# Tuning a nanobody against a Gfo/Idh/MocA family oxidoreductase

The starting design was a 114-residue nanobody, modelled with its three CDR loops and part of its framework against a largely helical patch of the target. That target was a Gfo/Idh/MocA family oxidoreductase from Bacillota, possibly just one domain of it. All structures and binding effects described here were computed, not measured.

Target sequence: MKLGIIGAGMIVHDFLTFASEIPNLDLQAICATIAEKEVIEHLADSNNINKTYTDFKEFLLDEDVDTVYVAVPNHLHFQFSKDSLNAGKHVICEKPFTSNLREAKELFELAESKHLFYQMSKK

Starting nanobody: QVQLQESGGGLVQAGGSLRLSCAASGSSSIIPVMGWYRQAPGKQREFVAISEVKGTFVAGSVKGRFTISRDNAKNTVYLQMNSLEPEDTAVYYCNVAHRGTDYWGQGTQVTVSA

Predicted complex (target, then binder):
Amino acid sequence: MKLGIIGAGMIVHDFLTFASEIPNLDLQAICATIAEKEVIEHLADSNNINKTYTDFKEFLLDEDVDTVYVAVPNHLHFQFSKDSLNAGKHVICEKPFTSNLREAKELFELAESKHLFYQMSKK
Amino acid sequence: QVQLQESGGGLVQAGGSLRLSCAASGSSSIIPVMGWYRQAPGKQREFVAISEVKGTFVAGSVKGRFTISRDNAKNTVYLQMNSLEPEDTAVYYCNVAHRGTDYWGQGTQVTVSA
Repeated sequence: MKLGIIGAGMIVHDFLTFASEIPNLDLQAICATIAEKEVIEHLADSNNINKTYTDFKEFLLDEDVDTVYVAVPNHLHFQFSKDSLNAGKHVICEKPFTSNLREAKELFELAESKHLFYQMSKK
Repeated sequence: QVQLQESGGGLVQAGGSLRLSCAASGSSSIIPVMGWYRQAPGKQREFVAISEVKGTFVAGSVKGRFTISRDNAKNTVYLQMNSLEPEDTAVYYCNVAHRGTDYWGQGTQVTVSA
């Protein structure tokens, strides 16, 4: 699994404390806002993440990323997940999936139509 | 589950110091990731400092002035704020992540007068 991370919050810092224990997980990229640039550079240096992005569209064009971990505030989960699936990336998102059940169903249907997966991260 | 209790905010003159505290209760284990964000009026919440398993990191705008530390026996994180400037005026939020869930304090006001 060649993972790209979207987000720079405490959930991402927590995930990275045990990411090295996950078998077959390659940390390829981390993406966040321009205001979070120094945080993602710190995380990349500390965790040997290959690339950092402050532009989500450029991040989605990275062919070394096959799976996107969506770890942004809840109200942004739907749009980031949808755009990642549309870019041909598998999606793992933090809890909750989206703000409502209709959005979750739409994302599952989109993933199925593209032969991708959309799933919630396991604790 | 995890409850956060913030303290230490207040009004201070420019050049002064404050020490913020955030005690996390409801966990029997050490919380590995604890930190501080702040939000000034009309601005987005921004990163200030974090204490991680591997060490500490502070935002460039406060480097050399703010220091983060922790007491693992108390699950408490501290933010020592020195050489305070009016631009540091904000609500300061404690934020921790534990077992895939993040928790936010209610915030403590810091006001730095010229």

Numbering runs sequentially along each chain, with no antibody scheme. The nanobody's V33, Y37, I50, N95, A97 and D102 covered the target's M10, I11, H13 and D14, while its F47 and F57 met the stretch containing the target's E38, V39 and H42. Hydrogen bonds ran from the nanobody's E52 to the target's H13 and H42, from K54 to the target's N47 and S46 backbone, and from the backbones of G60 and G100 to the target's E38 and D14, respectively.

Each round mutated the best nanobody so far, the parent sequence, and was compared with it.

## Round 1: position 33

The first mutation was V to W at position 33, in CDR1, where valine rested against the target's H13 and D14. The prediction: a much worse binder. No reliable binding arrangement emerged, probably because tryptophan's double ring needed more room than this helix face allowed. Valine stayed.

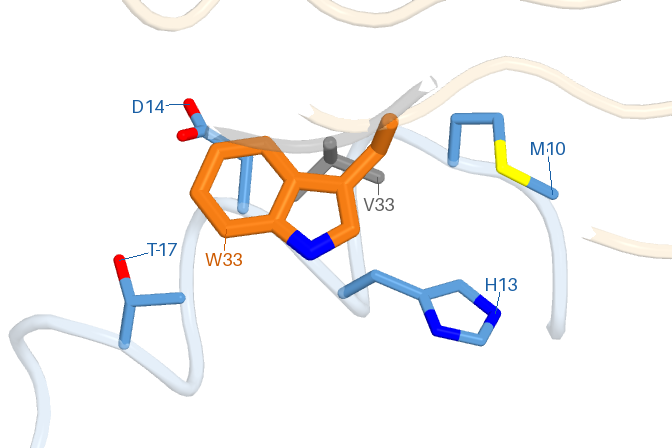
V to W at position 33 near the target's M10, H13, D14 and T17, with the old side chain gray, the new one orange and target residues blue. Dashes in these pictures mark polar contacts in a single prediction; the discussion ignores those that don't recur across predictions.

## Round 2: position 32

Next door came P to K at position 32, where proline grazed the target's D14. Due to this mutation, the modelled interaction was reinforced. Lysine made only light contact with the target's T17, which hardly explains the gain, though removing proline may have let CDR1 settle differently. K32 entered the parent sequence.

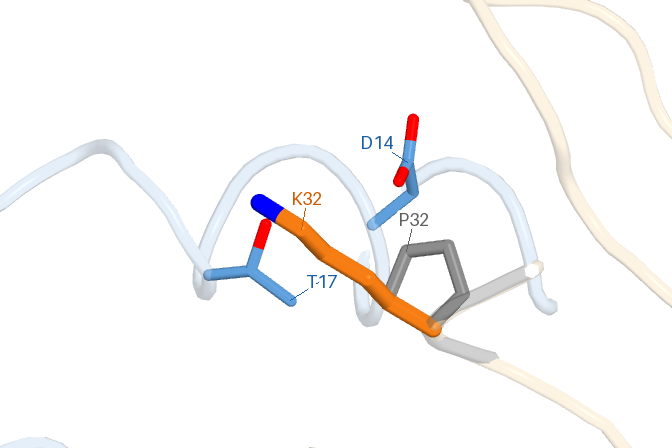
P to K at position 32, with the target's D14 and T17.

## Round 3: position 97

In CDR3, A to F at position 97 replaced a methyl group nestled among the target's M10, I11 and D14. Engineered into the parent sequence, the mutation sharply loosened predicted binding. The complex could not be modelled with confidence, suggesting that a phenyl ring was too big for the space. Alanine was kept.

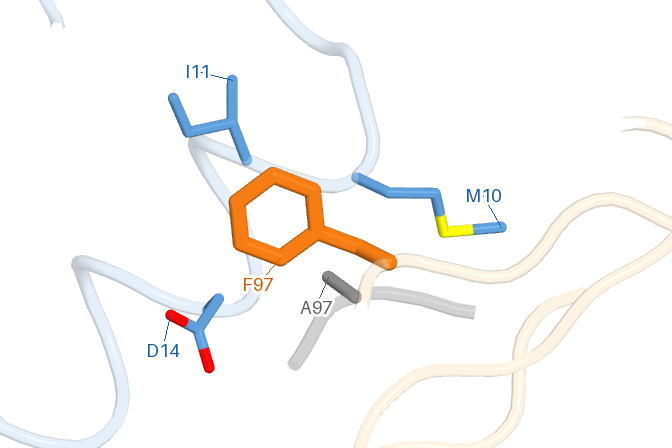
A to F at position 97, with the target's M10, I11 and D14.

## Round 4: positions 28, 32, 53 and 102

This round combined S to I at position 28, K to P at position 32, V to I at position 53 and D to E at position 102. S28 had no lasting contact, K32 brushed the target's T17, V53 leaned on it, and D102 lay against the target's I11. The computed result: a worse binder.

I28 stayed clear of the target, P32 again grazed its D14, and E102 kept the I11 contact. I53 lost the target's T17, and the nanobody's V33 lost a contact with the target's M10. Undoing round 2 plausibly contributed, but no mutation was isolated, and none was kept.

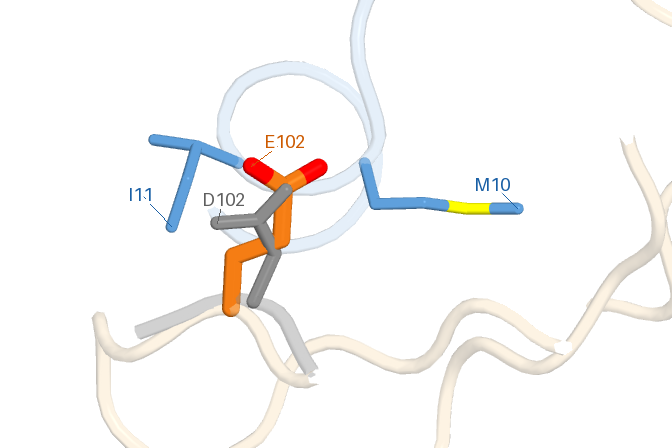
D to E at position 102, with the target's M10 and I11.

## Round 5: position 101

With T to V at position 101, in CDR3, the residue replaced was one that skimmed the target's I11 and K95. The predicted interaction was essentially undisturbed. Valine still skimmed I11, though no longer K95, so threonine's hydroxyl apparently contributed little. The parent sequence was unchanged.

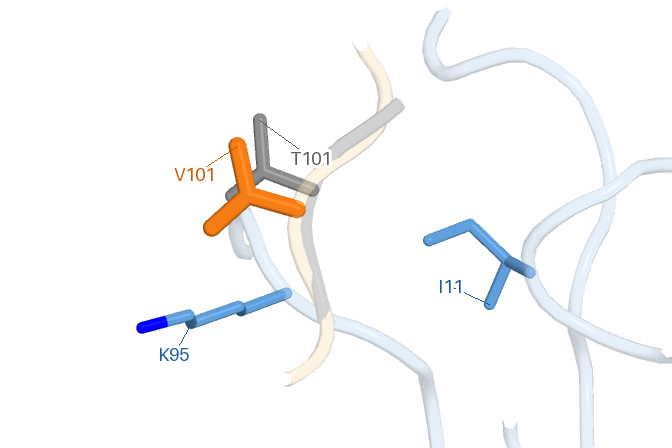
T to V at position 101, with the target's I11 and K95.

## Round 6: position 33

V to A at position 33 shortened a side chain that now touched the target's M10, H13 and D14. Engineered into the parent sequence, it roughly preserved predicted binding. Alanine reached the same residues, although the nanobody's Y37 lost the target's M10. Together with round 1, this suggested a site that tolerated shrinking far better than added bulk. Valine remained.

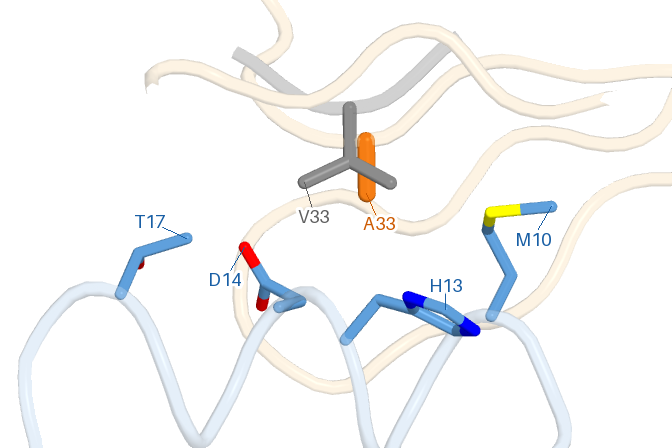
V to A at position 33, with the target's M10, H13, D14 and T17.

## Round 7: positions 50, 57, 95 and 101

The mutations were I to V at position 50, F to K at position 57, N to P at position 95 and T to I at position 101. On the target, I50 had touched M10 and H13, F57 had covered E38, V39 and H42, the nanobody's N95 had met M10, and T101 had skimmed I11 and K95. The prediction: a far worse binder.

Of those target residues, V50 kept only H13, K57 only H42 and I101 only a light touch on I11, while P95 still met M10. The nanobody's V33 also lost the target's D14, and its Y37 lost M10. Thinner packing across the site was the likely cause, with no single culprit identifiable. The set was dropped.

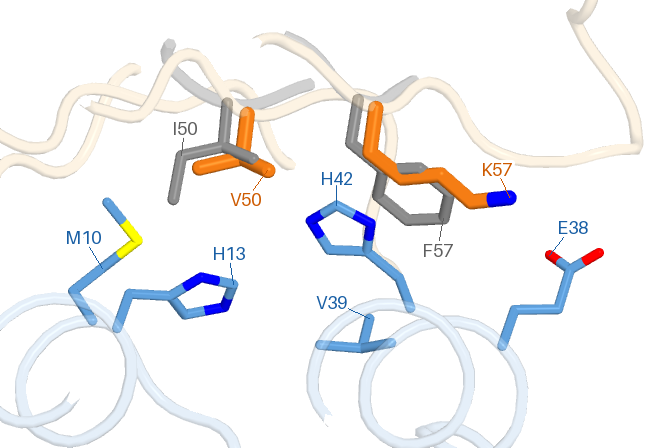
F to K at position 57 and I to V at position 50, with the target's M10, H13, E38, V39 and H42.

## Round 8: positions 35, 53, 57 and 102

Here G to M at position 35 joined V to L at position 53, F to Y at position 57 and D to S at position 102. G35 had just reached the target's M10, V53 its T17, F57 its E38, V39 and H42, and D102 its I11. Due to these mutations, the modelled interaction was severely undermined. No dependable complex was obtained. Methionine may have crowded the space glycine left open, but this was not tested alone. Nothing carried forward.

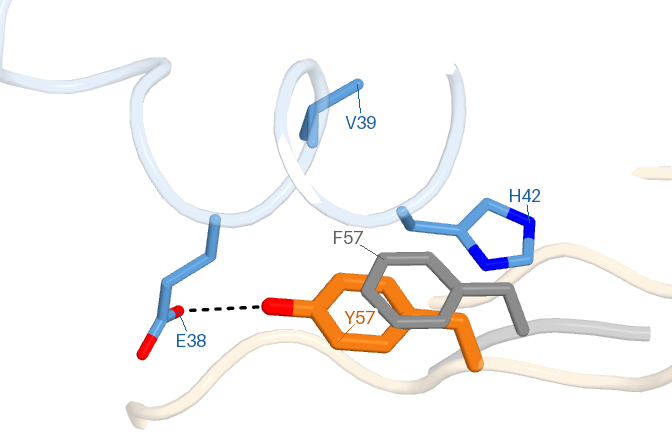
F to Y at position 57, with the target's E38, V39 and H42.

## Round 9: positions 52, 57, 59 and 95

This set was E to H at position 52, F to H at position 57, A to R at position 59 and N to I at position 95. E52 had hydrogen-bonded to the target's H13 and H42, F57 had covered its E38, V39 and H42, A59 had brushed its E38, and N95 had met its M10.

Engineered into the parent sequence, the mutations greatly loosened predicted binding, leaving the nanobody's placement uncertain. Losing a carboxylate suited to bridging two histidines was one plausible cause among several. All were discarded.

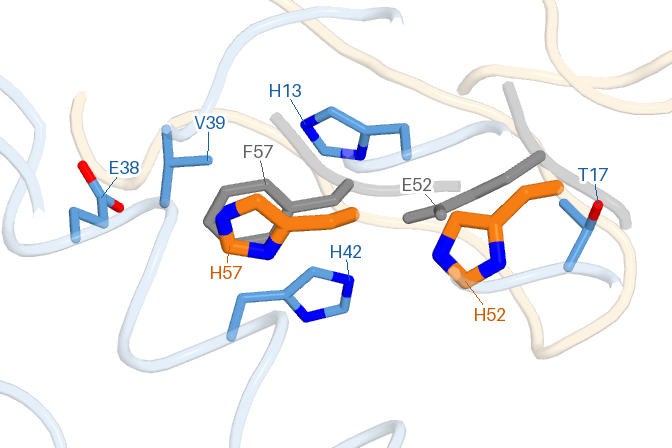
F to H at position 57 and E to H at position 52, with the target's H13, T17, E38, V39 and H42.

## Round 10: positions 33, 57, 97 and 99

Next came V to I at position 33, F to W at position 57, A to G at position 97 and R to K at position 99. V33 and A97 had shared the target's M10 and D14, and also touched its H13 and I11, respectively. F57 had covered the target's E38, V39 and H42, and R99 had grazed its D14.

The computed result: a much worse binder. Without a trustworthy complex, the contacts offered no explanation, though added bulk at 33 or 57 and lost packing at 97 were candidates. The parent sequence stood.

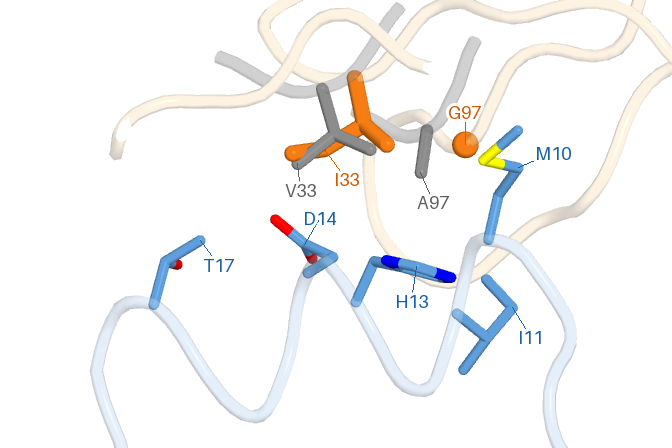
V to I at position 33 and A to G at position 97, with the target's M10, I11, H13, D14 and T17.

## Round 11: positions 29, 57, 58 and 98

The mutations were S to G at position 29, F to L at position 57, V to Y at position 58 and H to Y at position 98. S29 and H98 had no consistent contacts, V58 brushed the target's E38, and F57 covered its E38, V39 and H42. Due to this combination, the predicted interaction was badly undermined.

G29 stayed clear and Y98 only grazed the target's D14. L57 kept the target's V39 and H42, but L57, Y58 and the G60 backbone all lost its E38, and V53 lost its T17. CDR2 had probably become less well seated. None was retained.

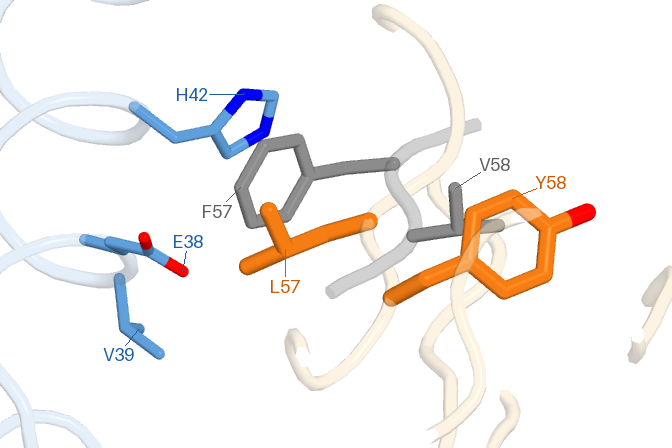
F to L at position 57 and V to Y at position 58, with the target's E38, V39 and H42.

## Round 12: position 53

V to P at position 53 altered the CDR2 residue leaning on the target's T17. Engineered into the parent sequence, it tightened predicted binding. Proline kept the same contact, so the benefit may have come from its ring holding the loop in a suitable shape. P53 joined K32 in the parent sequence.

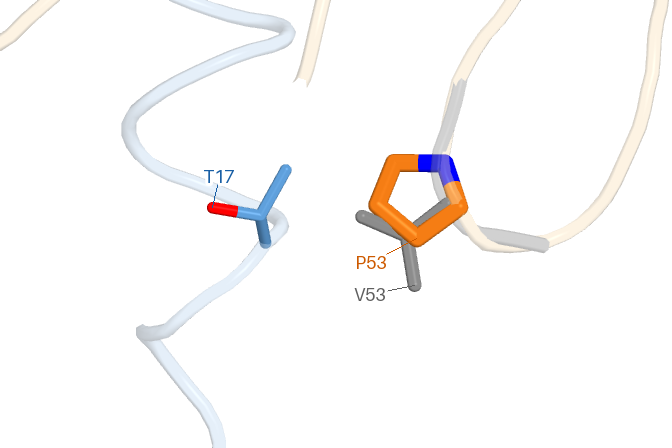
V to P at position 53, with the target's T17.

## Round 13: position 95

N to R at position 95 replaced a compact, neutral CDR3 residue adjoining the target's M10. The prediction: a worse binder. Arginine still touched M10. The nanobody's A97 lost the target's I11, while F57 regained its V39 and the G100 backbone bonded to its D14. These mixed shifts left the cause unclear, though a long, charged side chain may fit poorly beside methionine. Asparagine stayed.

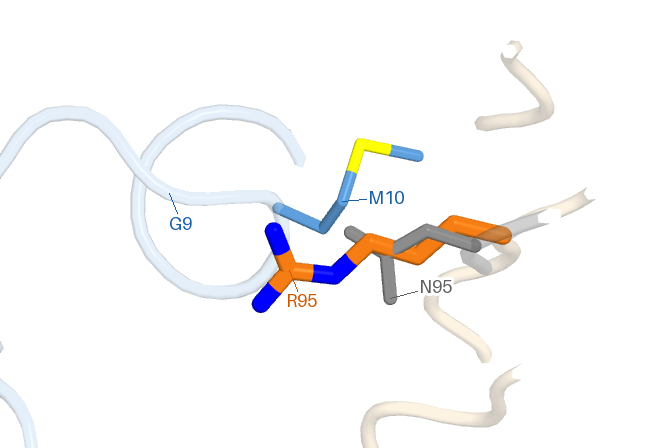
N to R at position 95, with the target's G9 and M10.

## Round 14: position 101

T to E at position 101 put a negative charge where threonine skimmed the target's I11 and K95. The modelled interaction was largely undisturbed. Glutamate made the same light contacts, and the nanobody's F57 picked up the target's V39. A nearby lysine was apparently not enough to make the charge pay off, and the mutation was not adopted.

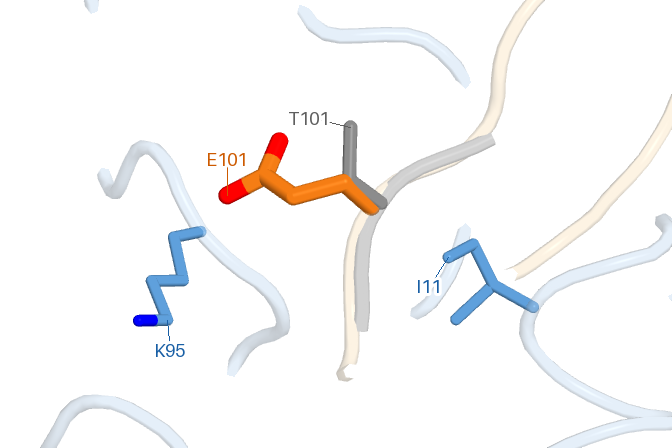
T to E at position 101, with the target's I11 and K95.

## Round 15: position 97

A to V at position 97 enlarged the residue tucked among the target's M10, I11 and D14. Engineered into the parent sequence, it loosened predicted binding. Valine touched the same residues, so its extra methyl groups probably just crowded them. That fit the larger penalty for phenylalanine, and alanine was retained.

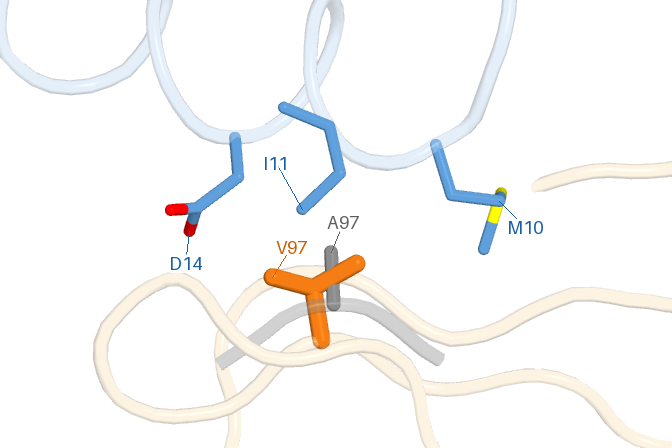
A to V at position 97, with the target's M10, I11 and D14.

## Round 16: positions 50, 59, 99 and 101

This round combined I to V at position 50, A to P at position 59, R to G at position 99 and T to E at position 101. I50 had rested on the target's M10 and H13. The others had made light contacts: A59 with the target's E38, R99 with its D14 and K123, and T101 with its I11 and K95. The computed result: a better binder.

V50, P59 and G99 kept their predecessors' contacts, while E101 moved against the target's K123. The nanobody's K32 settled onto the target's T17, and F47 gained its M10. Removing arginine and adding glutamate may have suited the positive K123. Still, E101 alone had changed little and V50 had appeared in round 7's unfavorable set, so the credit belonged to the combination. All four entered the parent sequence.

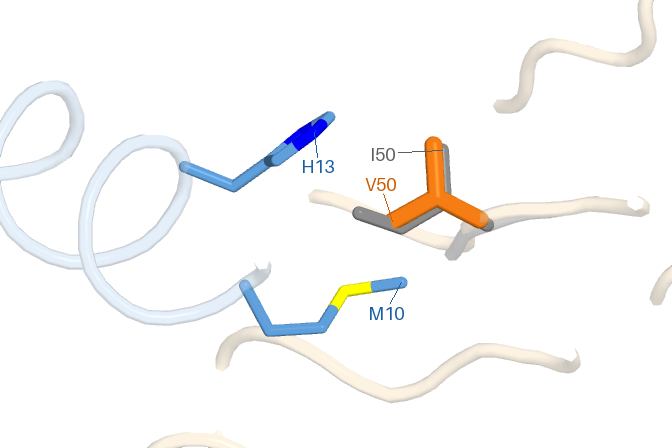
I to V at position 50, with the target's M10 and H13.

## Round 17: position 50

V to F at position 50 changed the CDR2 residue resting on the target's M10 and H13. Due to this mutation, the predicted interaction was undermined. Phenylalanine kept both contacts, but the nanobody's Y37 and F47 lost M10, suggesting that the ring had pushed the methionine away from them. Valine stayed.

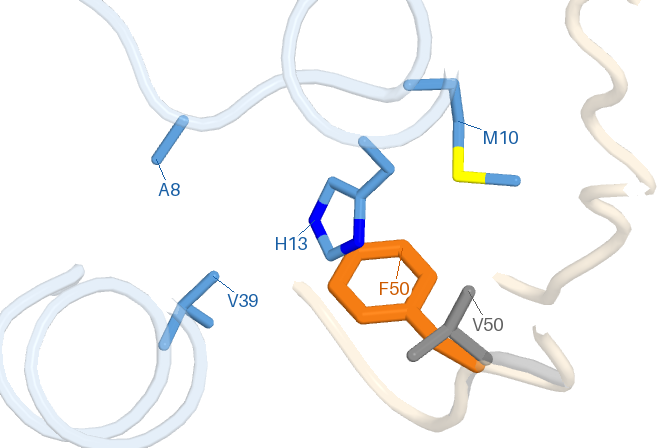
V to F at position 50, with the target's A8, M10, H13 and V39.

## Round 18: position 57

F to H at position 57 replaced the CDR2 ring spanning the target's E38, V39 and H42. Engineered into the parent sequence, it loosened predicted binding. Histidine reached only H42, probably because its smaller, more polar ring covered this surface poorly. It was not kept.

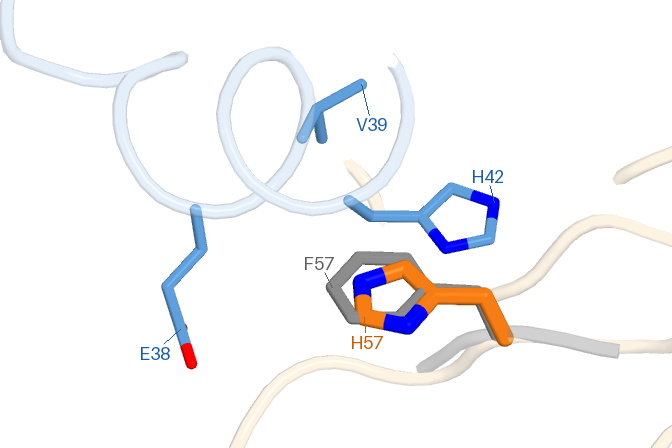
F to H at position 57, with the target's E38, V39 and H42.

## Round 19: position 57

F to L at position 57 put an aliphatic side chain in place of the ring lying across the target's E38, V39 and H42. The prediction: a worse binder. Leucine held V39 and H42 but missed E38, so hydrophobicity apparently could not replace phenylalanine's reach and flat shape. Phenylalanine remained.

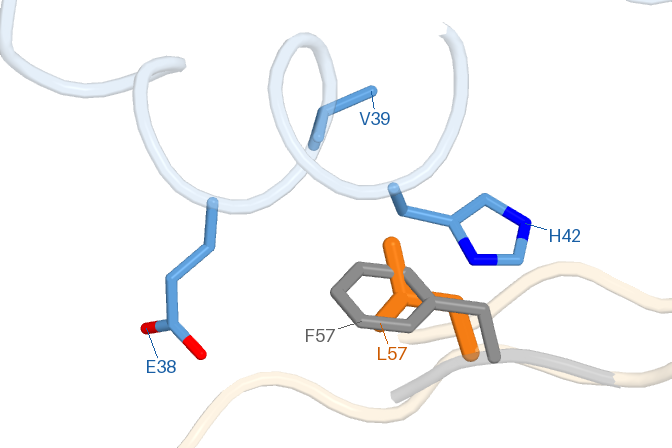
F to L at position 57, with the target's E38, V39 and H42.

## The best design and what the target wants

The best design came from round 16 and carried K32, V50, P53, P59, G99 and E101. It was predicted to bind far better than the start, with a confidently modelled interface.

Final nanobody: QVQLQESGGGLVQAGGSLRLSCAASGSSSIIKVMGWYRQAPGKQREFVAVSEPKGTFVPGSVKGRFTISRDNAKNTVYLQMNSLEPEDTAVYYCNVAHGGEDYWGQGTQVTVSA

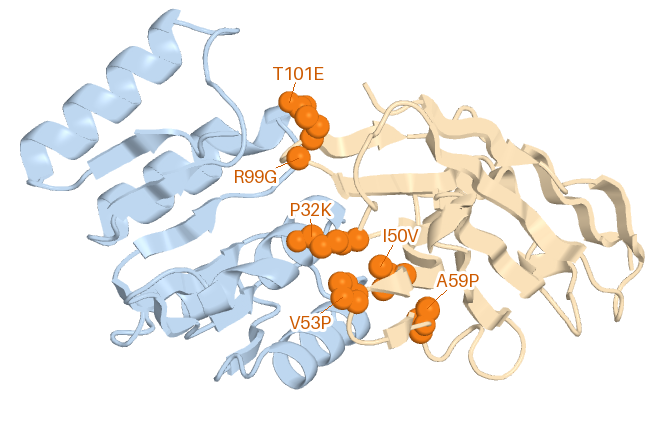
The whole final complex, with the target pale blue, the nanobody pale orange and side chains that differ from the start as orange spheres.

The predictions favored a close fit around the target's M10, enclosed by the nanobody's V33, Y37, F47, V50, N95 and A97. That meant valine or alanine at 33, a modest aliphatic residue at 50, asparagine over arginine at 95 and alanine at 97. Large aromatics at 33, 50 or 97 were the clearest thing to avoid.

Across the target's E38, V39 and H42, they favored phenylalanine at 57 over histidine or leucine. Every improved design also retained E52, K54, G60 and D102, which in the final model met the target's H13 and H42, S46, E38 and I11, respectively, although none was tested alone.

At the edges, the predictions favored lysine at 32 and proline at 53, both beside the target's T17. Glutamate at 101, against the target's K123, was favored only together with V50, P59 and G99.